Student: The target is a DUF721 domain-containing protein from a Lentimicrobiaceae bacterium: MNEDGYTLAELINEFYRRHNRESSLDEMKIIESWKSVVGGFIAAHTLDLRITKGILYVKVDADSLRNELMYSKSILLRNINRTTGTNILKDIVLI

The starting minibinder is: SIEEAKQILKDVDNFTFKPSVSKEAILEMMSIAEDFVNENKGLSEDENLSILFDILSKEFSVEEDTLSTFLKIFIRFLMFLQ

Predicted structure:
């Protein structure tokens, strides 16, 4: 067991686990991963990223980009989950 | 922002509590801090830090530098989620 001390990240995860809540660190990992998943161009055109109840809301600055991302939702969801090692994301909504 | 999330994630991974610091005390402090921040929306990061440091330093025997650093990072984490 952990007699060597704890990182704050470990204790935040334990805090949420004890209260039967999803880890908010996983939400932050998903947001941080966006640039690496979609690349620098799409990240530069992304105006807002938010997660609510397992849904990633993405605002981009062009309708054509929004449509392109909408058609790629399944691939984006899979790549985000793989990249972050998380399983809390259920859907992506383009706004 | 992505940059803010990245910095918070780095800070929470890099900050380590010494084994002598009670895990149960830290978890209790997290509960108090979350309740306070959620009940006092509208306070700045610095205002939350100052008030929580005063409250928690009186209730818990944690080194001031450790408490201050923990609170700075944890308050930013809590406020980011708002």
């Amino acid at each position: 067991m952990n007699e060597d001390g704890y990182t704050l990240a470990e204790l935040i995860n334990e805090f949420y686990r004890r209260h039967n809540r999803e880890s908010s660190l996983d939400e932050m990992k998903i947001i941080e991963s966006w640039k690496s998943v979609v690349g620098g161009f799409i990240a530069a055109h992304t105006l807002d990223l938010r997660i609510t109840k397992g849904i990633l809301y993405v605002k981009v600055d062009a309708d054509s980009l929004r449509n392109e991302l909408m058609y790629s939702k399944s691939i984006l969801l899979r790549n985000i989950n793989r990249t972050t090692g998380t399983n809390i994301l259920k859907d992506i909504v383009l706004i | 922002s992505i940059e803010e999330a990245k910095q918070i994630l780095k800070d929470v991974d890099n900050f380590t509590f010494k084994p002598s610091v009670s895990k149960e005390a830290i978890l209790e402090m997290m509960s108090i801090a979350e309740d306070f921040v959620n009940e006092n929306k509208g306070l700045s990061e610095d205002e939350n830090l100052s008030i929580l440091f005063d409250i928690l330093s009186k209730e818990f025997s944690v080194e001031e530098d450790t408490l201050s650093t923990f609170l700075k990072i944890f308050i930013r984490f809590l406020m980011f989620l708002q």

Where do they meet?

Tutor: Binder helices 1, 2 and 4 cover a hydrophobic surface that includes target Leu8, Leu11, Ile12, Phe15 and Met28. In a binder loop, Phe15 and Phe17 form backbone hydrogen bonds with target Leu8 and Tyr6. All structures and shifts in binding here are predictions, not measurements.

Student: The first mutant has glycine in place of Phe17, alanine in place of Glu24 and tyrosine in place of Ser31. What happens?

Tutor: Phe17 rests on target Leu8 and Leu11; in helix 2, Glu24 pairs with target Arg18 and Ser31 touches target Phe15. The mutant underperforms in silico, so the start remains our baseline. Gly17 keeps only its backbone bond, Ala24 loses the salt bridge and Tyr31 meets target His19. Lost packing and charge pairing may both matter.

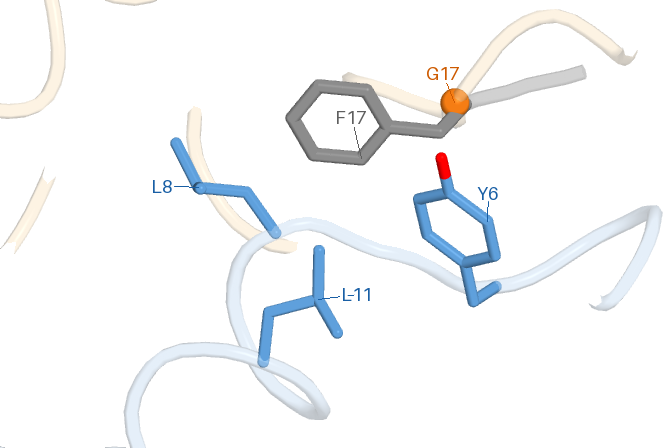
Glycine in place of Phe17 near target Tyr6, Leu8 and Leu11, with the old side chain gray, the new residue orange and the target blue. Dashes in these pictures mark polar contacts in a single prediction; the text follows the consensus of the predictions, so the two can differ.

Student: What about lysine in place of Pro19?

Tutor: This loop proline lies against target Glu3, Asp4 and Gly5. The mutant is about as likely to bind, by the model, and is not kept. Lys19 forms a salt bridge with target Asp4, perhaps just offsetting the lost packing.

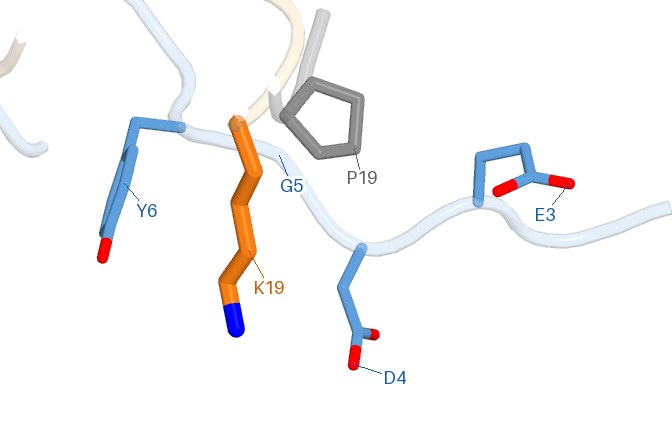
Lysine in place of Pro19, near target Glu3, Asp4 and Gly5.

Student: And tyrosine in place of Phe77, in helix 4?

Tutor: Phe77 sits among target Ile12, Tyr16, Ser24, Leu25 and Met28. Predicted stability is about the same, and the baseline stays. Tyrosine keeps those neighbors, so its hydroxyl seems tolerated without adding much.

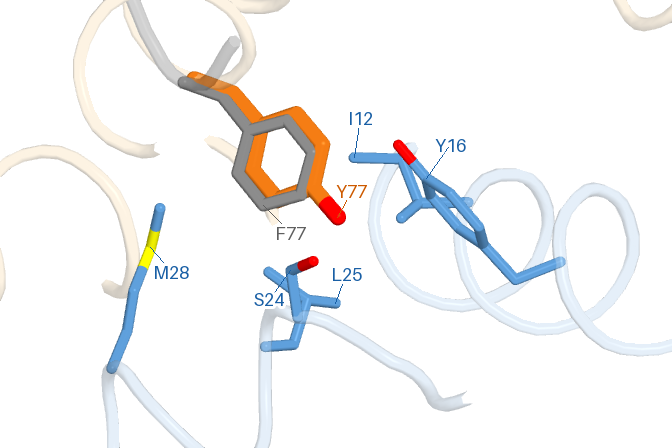
Tyrosine in place of Phe77, among target Ile12, Tyr16 and Met28.

Student: Next come aspartate in place of Glu24, glutamine in place of Met30 and lysine in place of Phe77.

Tutor: Glu24 pairs with target Arg18, Met30 covers target Leu11, Ile12 and Phe15, and Phe77 fills the pocket just described. This mutant greatly outperforms the baseline in silico and replaces it. Asp24 keeps the salt bridge, Gln30 hydrogen-bonds to the backbone of target Leu11, and Lys77 to target Tyr16 and Ser24. The added polar bonds may help, but no single change can be credited.

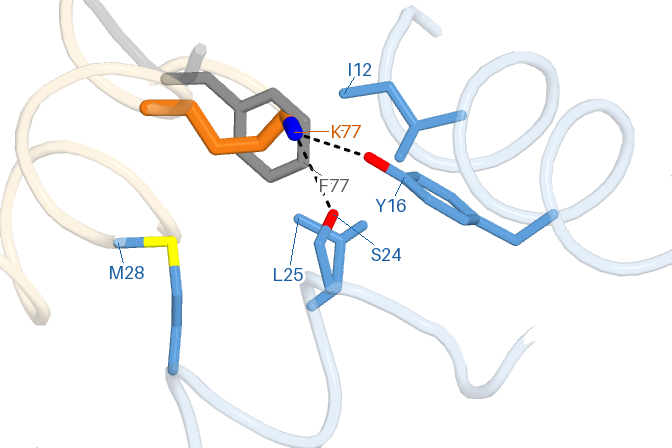
Lysine in place of Phe77, near target Tyr16 and Ser24.

Student: How does tyrosine in place of Phe17 fare?

Tutor: The original ring lies on target Leu8 and Leu11. The change is predicted to destabilize the complex severely, and no reliable arrangement emerges. Possibly a hydroxyl fits poorly against these leucines.

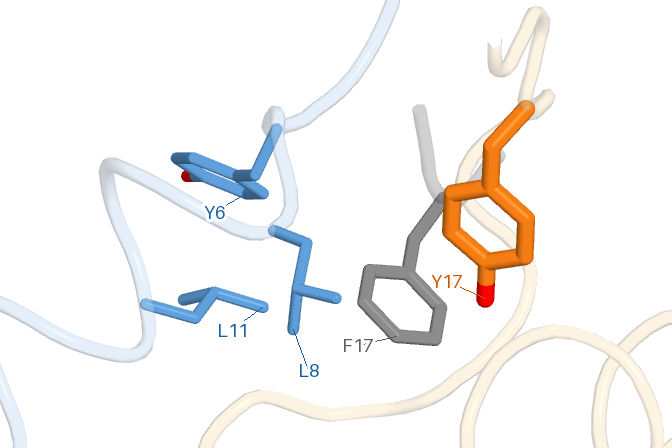
Tyrosine in place of Phe17, overlaid on the earlier pose beside target Tyr6, Leu8 and Leu11.

Student: And threonine in place of Ile2, in helix 1?

Tutor: Ile2 touches target Glu32, Trp34 and Leu49. The mutant is more likely to bind, by the model, and becomes the baseline. Thr2 retains only target Glu32, but binder Glu3 now pairs with target Lys35, and binder Gln82 gains a backbone hydrogen bond with target Arg50. A smaller, polar residue may let this end settle differently.

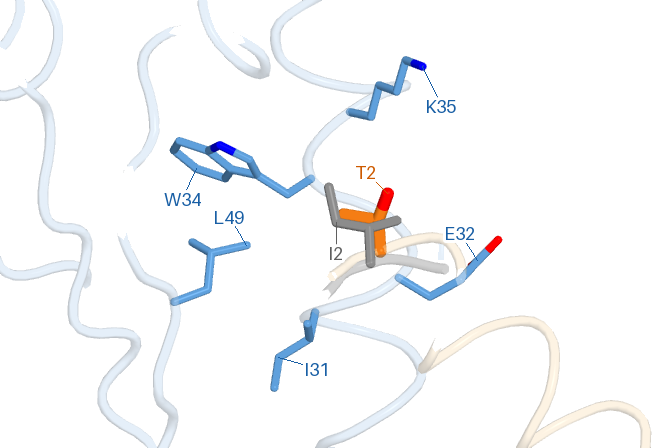
Threonine in place of Ile2, near target Glu32, Trp34 and Leu49.

Student: What of tryptophan in place of both Thr2 and Gln30, with serine in place of Glu34?

Tutor: Thr2 touches target Glu32, Gln30 bonds to target Leu11, and Glu34 in helix 2 engages target Tyr16 and Arg21. The mutant underperforms badly in silico. It cannot be placed with confidence, so contacts offer no explanation, though bulk and lost polar bonds are plausible causes.

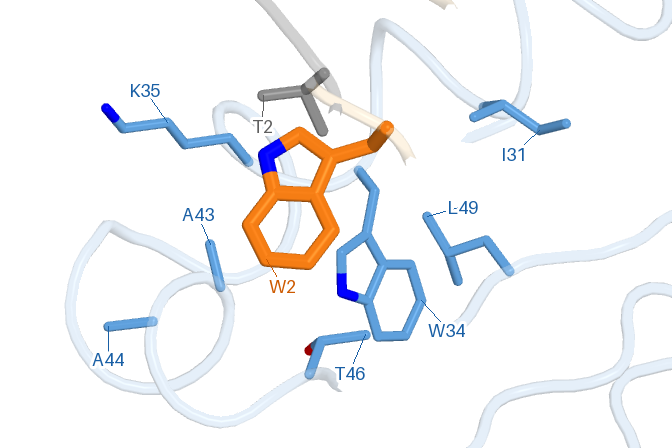
Tryptophan in place of Thr2, near target Trp34, Lys35 and Leu49.

Student: Suppose we have isoleucine in place of Phe17, tryptophan in place of Gln30 and methionine in place of Ser31?

Tutor: Together the originals cover target Leu8, Leu11, Ile12 and Phe15. By the model, binding is far less likely. Ile17 no longer reaches target Leu8, Trp30 reaches it but gives up the bond to target Leu11, and Met31 stays on target Phe15. Extra bulk in helix 2 apparently cannot replace what is lost.

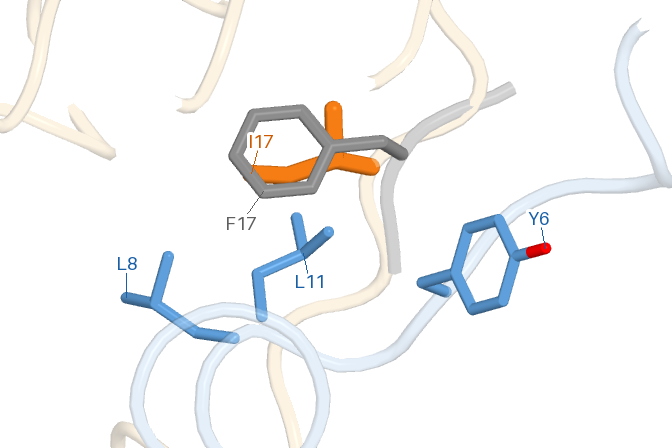
Isoleucine in place of Phe17, near target Tyr6, Leu8 and Leu11.

Student: How about valine in place of Ala5, arginine in place of Pro19 and methionine in place of Gln30?

Tutor: Ala5 touches target Glu32, Pro19 meets target Glu3 and Gly5, and Gln30 bonds to target Leu11. Strong destabilization is predicted. Val5 adds target Met28, but Arg19 keeps only target Glu3, and Met30 packs without the hydrogen bond. The salt bridge to target Lys35 also disappears, so several losses may add up.

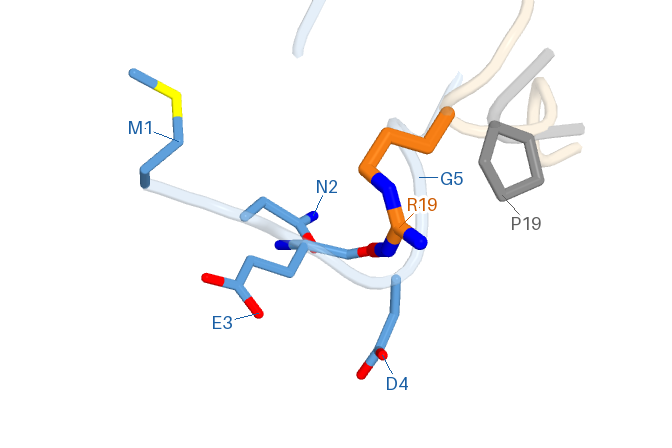
Arginine in place of Pro19, near target Glu3, Asp4 and Gly5.

Student: And phenylalanine in place of both Ile8 and Leu81, with arginine in place of Glu34?

Tutor: Ile8 and Leu81 flank target Met28, Leu81 also touches target Ser24, and Glu34 engages target Tyr16 and Arg21. This one heavily underperforms in silico. Phe8 gains target Leu25 and Phe81 loses target Ser24. Arg34 merely rests on target Phe15, and reversing the charge near target Arg21 probably contributes.

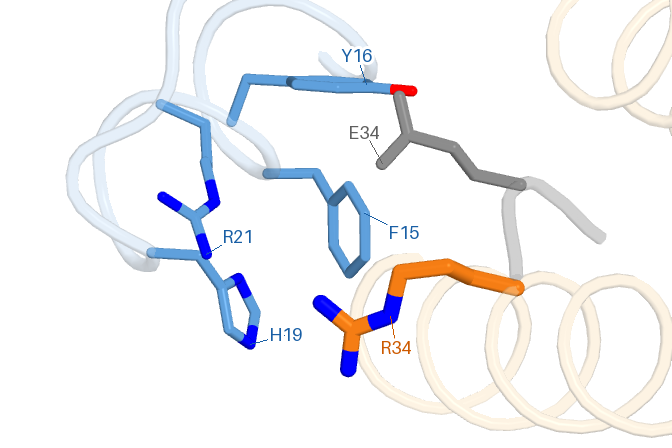
Arginine in place of Glu34, near target Phe15, Tyr16 and Arg21.

Student: What follows from phenylalanine in place of Leu9, valine in place of Asp24 and leucine in place of Phe80?

Tutor: Leu9 contacts target Leu25, Met28, Lys29 and Glu32; Asp24 pairs with target Arg18; Phe80 covers target Met28 and Ile31. The mutant is much less likely to bind, by the model, and has no dependable pose. Valine cannot form a salt bridge, but the cause remains unresolved.

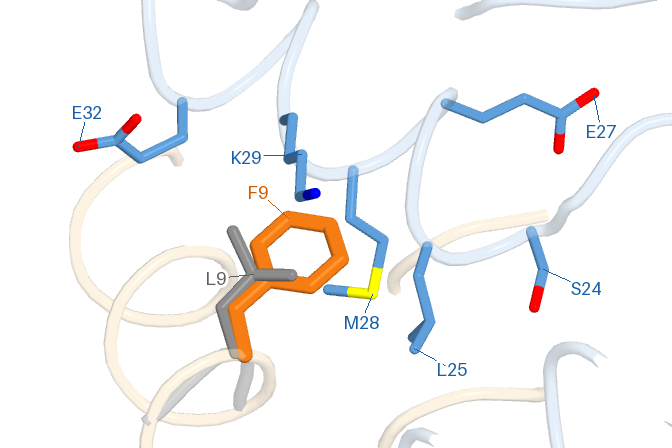
Phenylalanine in place of Leu9, overlaid on the earlier pose beside target Leu25, Met28 and Lys29.

Student: Now take lysine in place of Pro19, threonine in place of Ser20 and phenylalanine in place of Lys77.

Tutor: Pro19 meets target Glu3 and Gly5, Ser20 has no lasting partner, and Lys77 bonds to target Tyr16 and Ser24. The changes are predicted to destabilize the complex greatly. Lys19 only grazes the target, Thr20 stays free, and Phe77 trades hydrogen bonds for packing. Binder Phe17 slips off target Leu8, suggesting a disturbed loop.

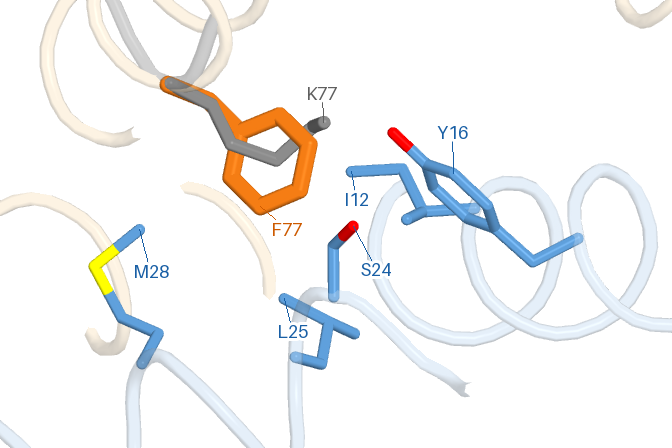
Phenylalanine in place of Lys77, among target Ile12, Tyr16 and Ser24.

Student: What about threonine in place of Glu3, glycine in place of Ala5 and leucine in place of Val12?

Tutor: Along helix 1, Glu3 pairs with target Lys35, Ala5 touches target Glu32, and Val12 nestles among target Leu8, Ala9, Ile12 and Leu25. In silico, the mutant underperforms by a wide margin. Leu12 keeps those neighbors, but Thr3 loses the salt bridge and Gly5 makes scant contact. Glycine may also loosen the helix.

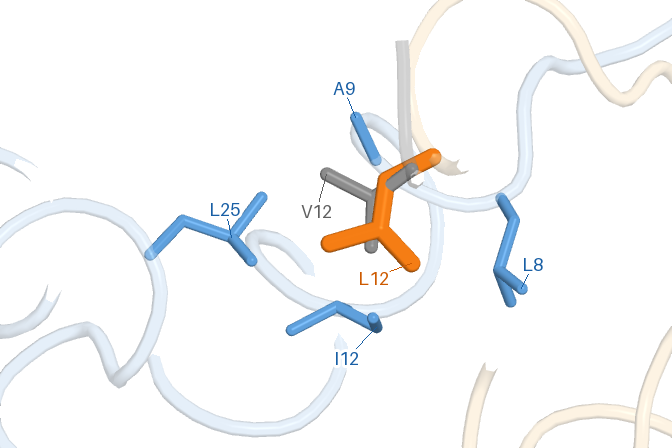
Leucine in place of Val12, among target Leu8, Ala9, Ile12 and Leu25.

Student: And glycine in place of Asp54?

Tutor: Asp54, in helix 3, has no regular target partner. The mutant performs comparably in silico and is not kept. Gly54 has no partner either, which probably explains the indifference.

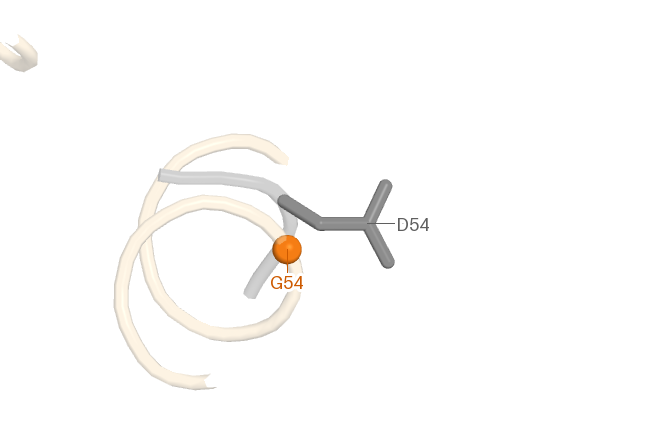
Glycine in place of Asp54, with no target residue nearby.

Student: How do valine in place of Ile8, alanine in place of Val12 and tyrosine in place of Phe70 fare?

Tutor: Ile8 touches target Met28, while Val12 and helix 4's Phe70 both meet target Leu8. Binding becomes far less likely, by the model, with no trustworthy placement. Smaller side chains and an added hydroxyl might spoil the hydrophobic fit.

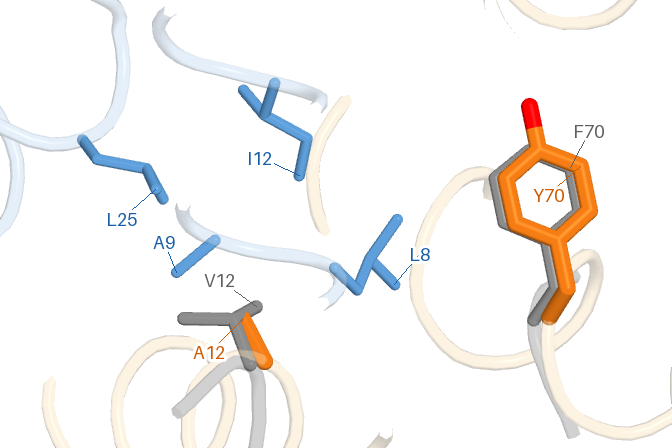
Alanine in place of Val12 and tyrosine in place of Phe70, near target Leu8 and Ile12.

Student: Consider tryptophan in place of Phe17, tyrosine in place of Ser20 and phenylalanine in place of Ile26.

Tutor: Phe17 and Ile26 share target Leu11, and Ser20 is unengaged. A large destabilization is predicted, and the pose is uncertain. Each replacement is bigger, so crowding is possible.

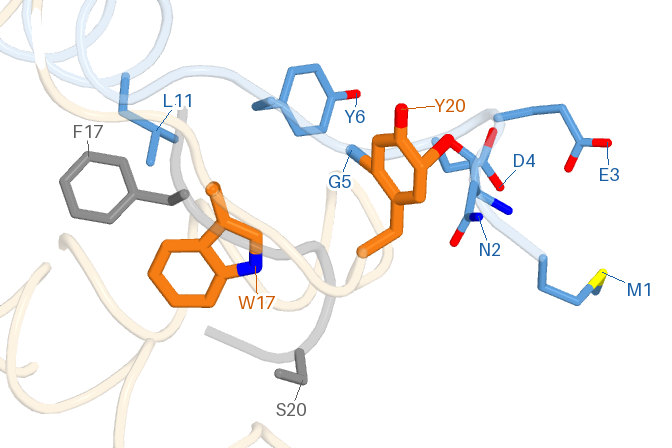
Tryptophan in place of Phe17 and tyrosine in place of Ser20, near target Tyr6 and Leu11.

Student: And methionine in place of Ala5, isoleucine in place of Leu9 and phenylalanine in place of Lys77?

Tutor: Ala5 touches target Glu32, Leu9 lies along target Leu25, Met28, Lys29 and Glu32, and Lys77 bonds to target Tyr16 and Ser24. The changes are predicted to stabilize the complex and are kept. Met5 spans target Met28, Ile31 and Glu32, Ile9 keeps all but target Leu25, and Phe77 refills its pocket. Binder Asp13 also pairs with target Lys29. Broader packing around target Met28 may outweigh the lost polar bonds, though Phe77 also appears in a losing mutant, so context seems important.

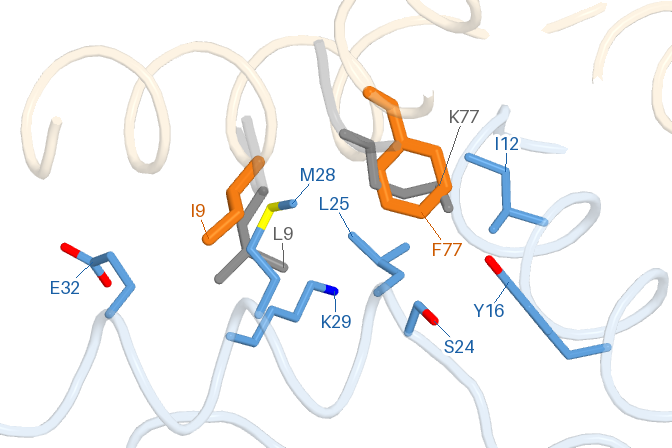
Phenylalanine in place of Lys77 and isoleucine in place of Leu9, near target Tyr16, Met28 and Lys29.

Student: Which design is best overall?

Tutor: That one, which far outperforms the start in silico. It carries Thr2, Met5, Ile9, Asp24 and Gln30, with Phe77 restored: STEEMKQIIKDVDNFTFKPSVSKDAILEMQSIAEDFVNENKGLSEDENLSILFDILSKEFSVEEDTLSTFLKIFIRFLMFLQ

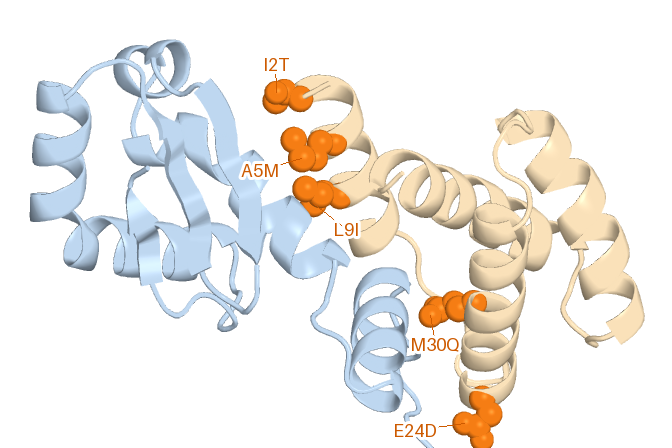
The final complex, with the target pale blue, the binder pale orange and side chains differing from the start as orange spheres.

Student: What does this target want from a binder?

Tutor: The predictions favor closely fitted hydrophobic side chains: binder Val12, Phe17 and Phe70 around target Leu8, and binder Met5, Ile8, Ile9 and Phe80 around target Met28. Binder position 77 accepts phenylalanine, tyrosine or, in the company tested, lysine, while position 2 prefers threonine to isoleucine. The favored designs have glutamine at 30 and acids at 24 and 34, facing target Arg18 and Arg21.

They argue against replacing binder Phe17, most directly with tyrosine. Tryptophan at 30, losing the acid at 34 and glycine at 5 also look unfavorable, though that evidence comes only from combined changes.